Fitting a nanobody to ribosomal protein L23

A tyrosine sits at the end of a short helix in eukaryotic ribosomal protein L23, with a leucine on one side and an asparagine on the other. Around it lie a second helix and a scattering of charged side chains. This patch is the target for our binder, a nanobody.

The target sequence: MDKYRIVRHPLTTEHAMKKIEDHNTLVFVCDNRASKPQIKKAVKQLYNVDCIKVNTLIRTDGLKKAYVKLKSEDDALEVANAIGII

The starting nanobody: QVQLQESGGGLEQPGGSLRLSCATSGVLSNFHLVGWYRQAPGKQRELVATFVEGDSIMYADFVEGRFTISRDNAKNTVYLQMNGLRPEDTAVYYCHALTISGSRRRRDAYWGQGTQVTVSS

The predicted pose of the binder on its target:
Amino acid sequence: MDKYRIVRHPLTTEHAMKKIEDHNTLVFVCDNRASKPQIKKAVKQLYNVDCIKVNTLIRTDGLKKAYVKLKSEDDALEVANAIGII
Amino acid sequence: QVQLQESGGGLEQPGGSLRLSCATSGVLSNFHLVGWYRQAPGKQRELVATFVEGDSIMYADFVEGRFTISRDNAKNTVYLQMNGLRPEDTAVYYCHALTISGSRRRRDAYWGQGTQVTVSS
């Protein structure tokens, strides 16, 4: 689907910012149909980061929140700065 | 070092239109990301629209089809056509570019100084 997007945008809430600092983790809003492997691939393509794991939950608005923990070679704070989250 | 210069901001009525321009000193095809962010007073900076390498485009959900990103590679300029403006679109709009060099993820981010967009009745 041409307009289908796996990762829609990063989150910038206070909780998401703490995940960056404390857990080397970026937080994104994703399509609810997106699988964890699809999210991992999309984040690599969009931001060129490698992740250890992806945890997801479904928000009340029907969209998926994804917690993307980065490999130790990547610094979530540096990535967040580069992509405009902070 | 890449320099980015925004223009085209201003005051507009709800439902109105503005076209933002971002002139870059770099070649547009060399950017991994190039596009627009905005920051309203008291809020975190957020994505509006960006080109991603390979001609893909990403829009934030709040755009809802009202804004269109485009580019002119010959002029190394990126545009944001903003239609159906709403008071909540009031913010400073920043041009952003990201280069990624090597397989080791060297990320160089560049930001313009911003252009103010104000939407009020």

Numbering runs sequentially along each chain, with no antibody scheme. All structures and outcomes here come from computation, and none from experiment.

At the start, the binder's L33 in CDR1 rests against that tyrosine, target Y47, while V52 and M58 in CDR2 cover target L46. CDR3 reaches target N48, D74 and the second helix, which carries E78, V79, A82 and I83. Each round mutates the running best, initially this starting design, and is compared with it.

How would V52I/L98F/R105H/R107P change the interaction with the target? Prediction: it would weaken it. The variant has no reliable docked structure, so only the old contacts can guide us. The binder's L98 lies against target A82, and both arginines form salt bridges with target D74. Losing those charges or crowding A82 could be responsible, but the mutations can't be separated.

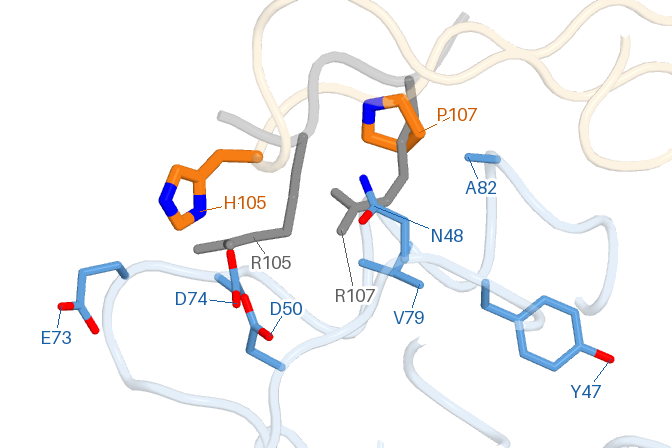
R105H and R107P near target N48, D50 and D74, with old side chains in gray, new ones in orange and target residues in blue. Dashes in these pictures mark polar contacts in a single prediction; a bond that most other predictions lack is treated as absent in the text.

How does R105I/A109Y, both in CDR3, change affinity? Prediction: it probably lowers it sharply. Again the complex can't be modelled with confidence. Isoleucine cannot replace the salt bridges from binder R105 to target D50 and D74, and tyrosine may be too large for the spot where binder A109 meets target A82.

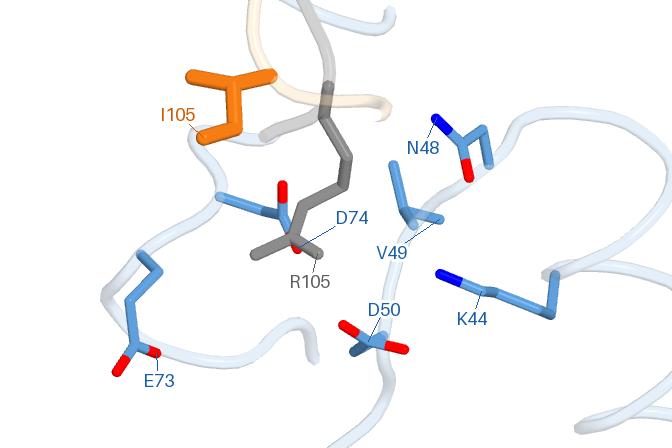
R105I beside target K44, N48, D50 and D74.

If you tried V52T/L98Q/I100A/R105Y, what would you anticipate for binding? Prediction: a steep decline. The binder's V52, L98 and I100 pack against target L46, A82 and N48, respectively, and all become more polar or smaller while R105 loses its charge. Reduced hydrophobic contact is a plausible cause, though no trustworthy pose emerges to check it against.

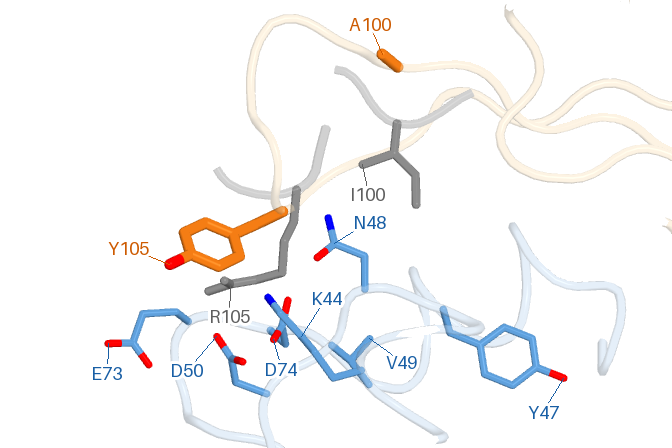
R105Y and I100A, with the variant laid onto the earlier design's pose, near target Y47, N48, D50 and D74.

Is E53P/R107Y a gain, a loss or neutral for binding? Prediction: a gain. In CDR3, R107 had a salt bridge to target D74, a hydrogen bond to the N48 backbone and contact with V79. The tyrosine instead bonds to the backbone of target Y47 and lies across E78, V79 and A82. A ring with a polar tip seems well suited to this helix surface.

In CDR2, P53 grazes target Q45 and L46, where the glutamate had no lasting contact, so it may share the credit. Binder H32 loses its bond to the target Q45 backbone. This pair becomes the running best.

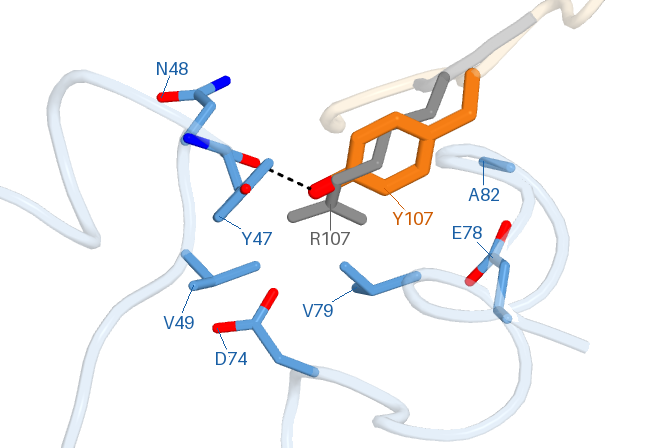
R107Y among target Y47, D74, E78, V79 and A82.

Would Y59R be a step backward? Prediction: no, more like standing still. This CDR2 tyrosine only brushes target R5, R8 and H9, and the arginine is just as loosely engaged with M1, R8 and H9. Binder H32 and M58 lose their packing on target L46 and R8, respectively, at no evident cost. The mutation is not kept.

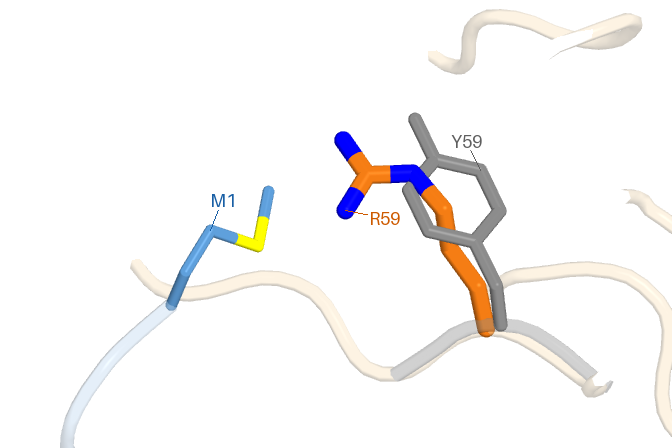
Y59R near target M1.

How would H32Q change the interaction? Prediction: it likely wouldn't change it. The CDR1 histidine packs against target L46 and hydrogen bonds to its backbone. Glutamine gives up the packing but bonds to the backbones of both Q45 and L46, apparently an even trade. The running best keeps H32.

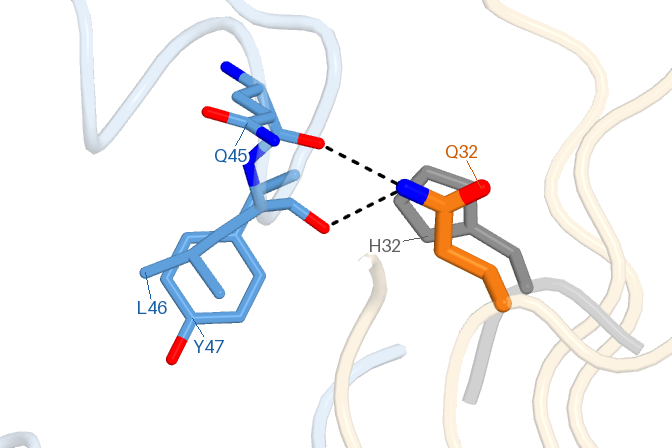
H32Q beside target Q45, L46 and Y47.

What does R105G/Y107N do to affinity? Prediction: it probably lowers it. Binder N107 preserves the hydrogen bond to the target Y47 backbone but no longer covers E78, V79 and A82. Binder G105 makes a backbone hydrogen bond to target N48, without the arginine's packing or its salt bridges to D50 and D74. Either loss could matter, and together they suggest that hydrogen bonds alone are not enough here.

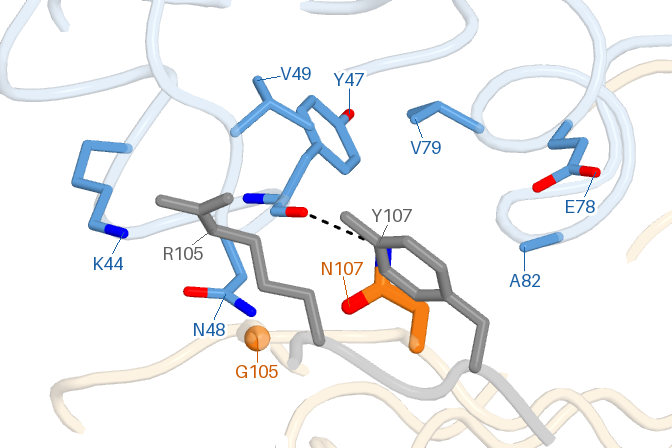
Y107N and R105G near target Y47, N48, E78, V79 and A82.

What outcome would you expect from L33F? Prediction: a large improvement in binding. The CDR1 leucine touched target Y47 and I83, whereas phenylalanine packs against L46 and Y47. Its broad, flat ring probably covers these hydrophobic neighbors more fully.

The surroundings adjust as well. Binder I100 now meets target Y47 and binder S56 meets target Y4, while binder H32 lets go of target L46 and binder M58 of target R8. As the only mutation, L33F earns the credit, and it joins the running best.

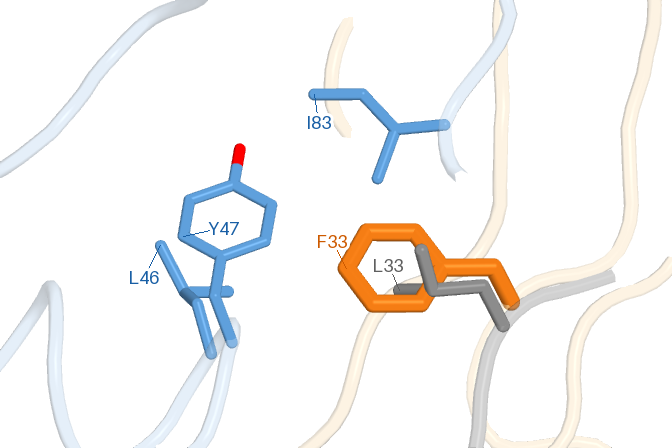
L33F with target L46, Y47 and I83.

Should P53L be labelled gain, loss or neutral? Prediction: a heavy loss of binding. By now binder P53 packs against target L46, and leucine does too, so the contacts don't explain the drop. Proline restricts the backbone and may hold CDR2 in a useful shape, or leucine may simply fit less well. The proline stays.

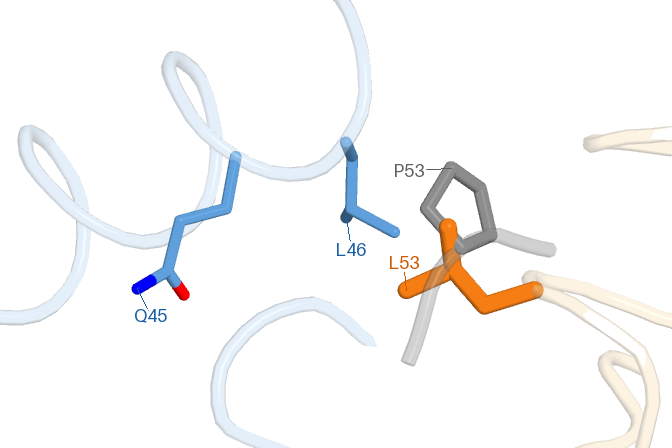
P53L against target Q45 and L46.

Would G54D/S56G/Y59R/R105K set the binder back? Prediction: no, it is a step forward. In CDR2, G54 and Y59 were scarcely in contact, but D54 forms a salt bridge with target R5 and R59 forms one with target D2. Binder G56 gives up the serine's packing on target Y4. In CDR3, K105 retains the salt bridges to target D50 and D74, though it loses the arginine's other contacts with N48 and D74.

Matching the charges near the target's N-terminus is a reasonable explanation, but no mutation is isolated, and Y59R alone made no difference in an earlier background. All four are carried forward.

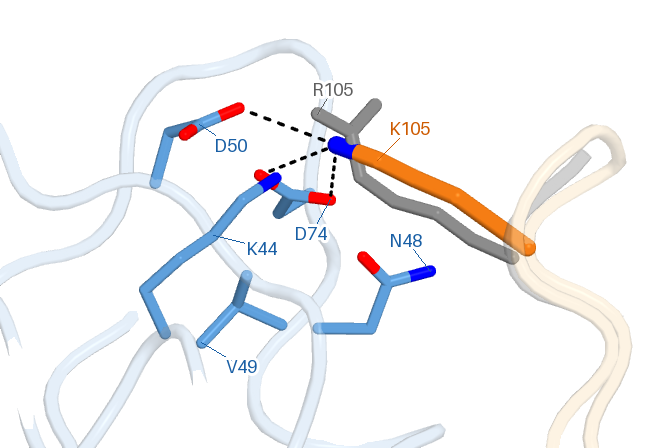
R105K near target K44, N48, D50 and D74.

How would G56W/M58W/H96L/A109L alter the interaction? Prediction: it would weaken it greatly. No dependable pose is found. Tryptophans add a lot of bulk where binder G56 skims target R5 and binder M58 meets target L46. In CDR3, H96L removes a side chain that bonds to the target A82 backbone, and A109L enlarges one that already touches A82. Crowding is a likely contributor.

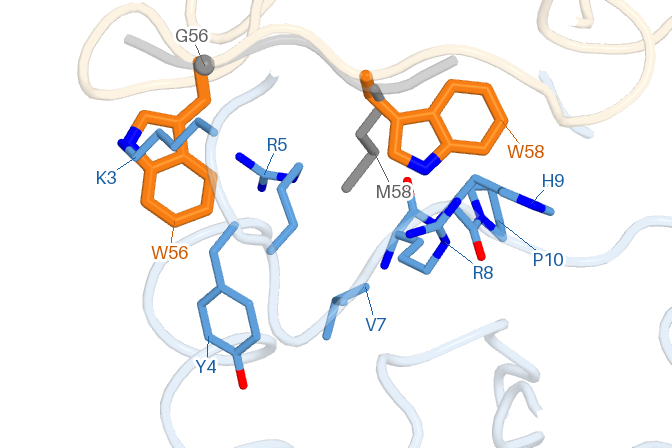
M58W and G56W, with the variant laid onto the earlier design's pose, near target Y4, R5, R8 and H9.

How does F33L/S103P/R106K/Y107R change affinity? Prediction: it probably lowers it by a wide margin. Binder L33 still touches target Y47 but not L46. Binder R107 makes salt bridges with target D74 and E78 and bonds to the Y47 and N48 backbones, yet it loses the tyrosine's packing along the helix. Positions 103 and 106 in CDR3 stay clear of the target before and after. The added polar contacts apparently cannot make up for removing both rings.

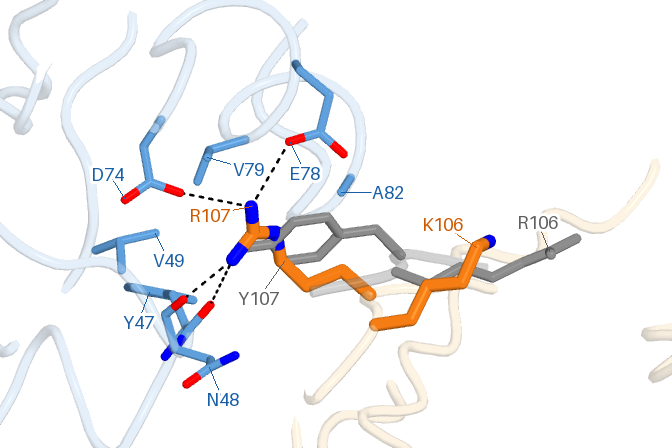
Y107R and R106K, with target Y47, N48, D74, E78, V79 and A82.

If you tried F33L/I100V, what would happen to binding? Prediction: a severe decline. Binder position 33 loses target L46, and the shorter V100 keeps target N48 but no longer reaches Y47. Binder P53 also slips off target L46, even though binder Y107 is still in place. I100V may add to the damage, but undoing L33F is the stronger suspect, given what that mutation did alone.

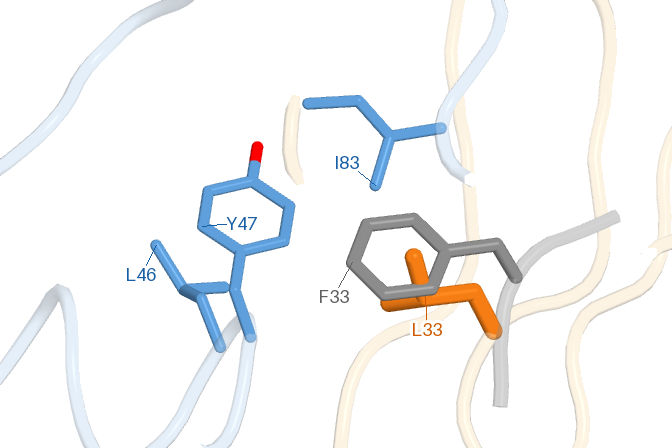
F33L with target L46, Y47 and I83.

Gain, loss or neutral for K105H? Prediction: neutral for binding. The binder's lysine pairs with target D50 and D74 but sits near the like charge of target K44. Histidine sheds both the salt bridges and that repulsion, and instead packs against and hydrogen bonds with N48 and D74. So this position seems not to need a full positive charge, and R105H looks a less likely culprit in the first round. The running best keeps its lysine.

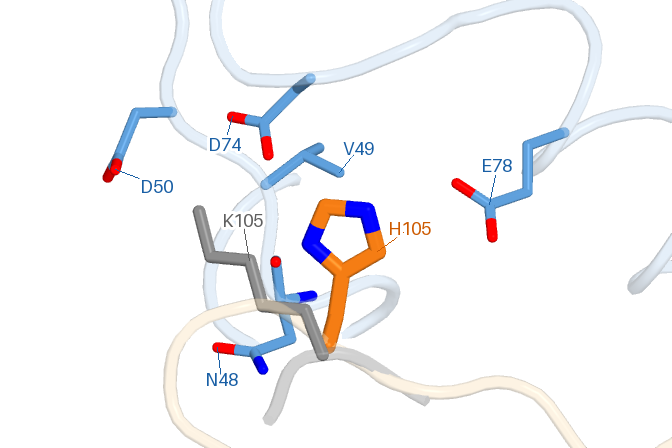
K105H among target N48, D50 and D74.

Would F31L/V34I/D55G/R104P be a step backward? Prediction: no, a step forward. None of these positions, spread over all three CDRs, holds a steady contact with the target before or after. Binder K105 takes over from binder G102 in hydrogen bonding with target N48, and moves away from both target K44 and D50. The contacts offer no clear explanation, though the loops may settle into a better shape. The set enters the running best.

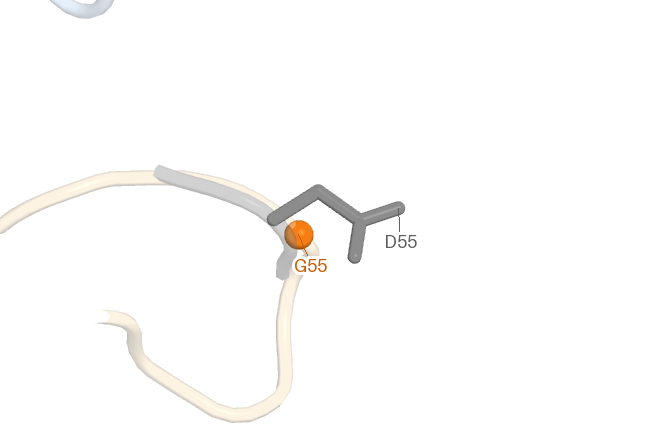
D55G, with no target residue close enough to be drawn.

How would F33E/P53G/G56F/H96S change the interaction? Prediction: it would weaken it drastically. The model cannot place this variant convincingly. Glutamate puts a charge where binder F33 covered target L46 and Y47, and glycine removes the proline's rigidity and its contact with L46. Binder F56 adds bulk near target R5, and binder S96 is probably too short to reach target A82 and I83. Any of these could hurt.

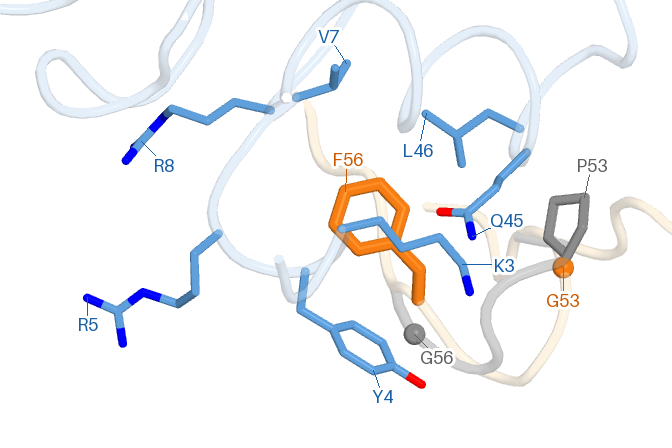
G56F and P53G near target Y4, R5, Q45 and L46.

The overall best is the design from round 15, which has a confidently modelled interface and is predicted to bind far better than the start. It carries F31L/L33F/V34I/E53P/G54D/D55G/S56G/Y59R/R104P/R105K/R107Y.

The final nanobody: QVQLQESGGGLEQPGGSLRLSCATSGVLSNLHFIGWYRQAPGKQRELVATFVPDGGIMRADFVEGRFTISRDNAKNTVYLQMNGLRPEDTAVYYCHALTISGSPKRYDAYWGQGTQVTVSS

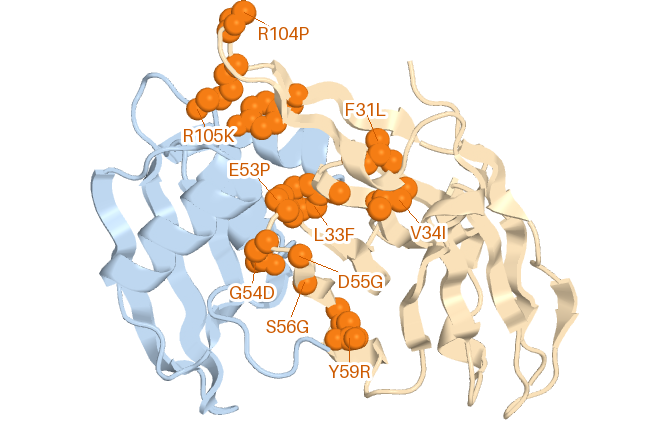
The whole final complex, with the target in pale blue, the binder in pale orange and side chains that differ from the start as orange spheres.

What does this target want? Above all, the predictions favor hydrophobic cover for target L46 and Y47: phenylalanine at binder position 33, supported by V52, P53, M58 and I100. Along the second helix they favor tyrosine at binder position 107, spanning target E78, V79 and A82 while bonding to the Y47 backbone. The binder's H96, L98 and small A109 surround target A82, and its framework residues Y37, R45 and W111 meet target G84, though none of these is tested alone.

At the edges, the favored design matches charges, pairing binder D54 with target R5, binder D61 with target R8 and binder K105 with target D74. There is some freedom here, since histidine serves about as well at binder position 105, as does glutamine at position 32.

The predictions argue against going back to leucine at binder position 33 or swapping P53 for leucine. More tentatively, because these changes only come in groups, they discourage trading the ring of Y107 for polar contacts alone and adding bulk at binder positions 56, 58, 98 or 109.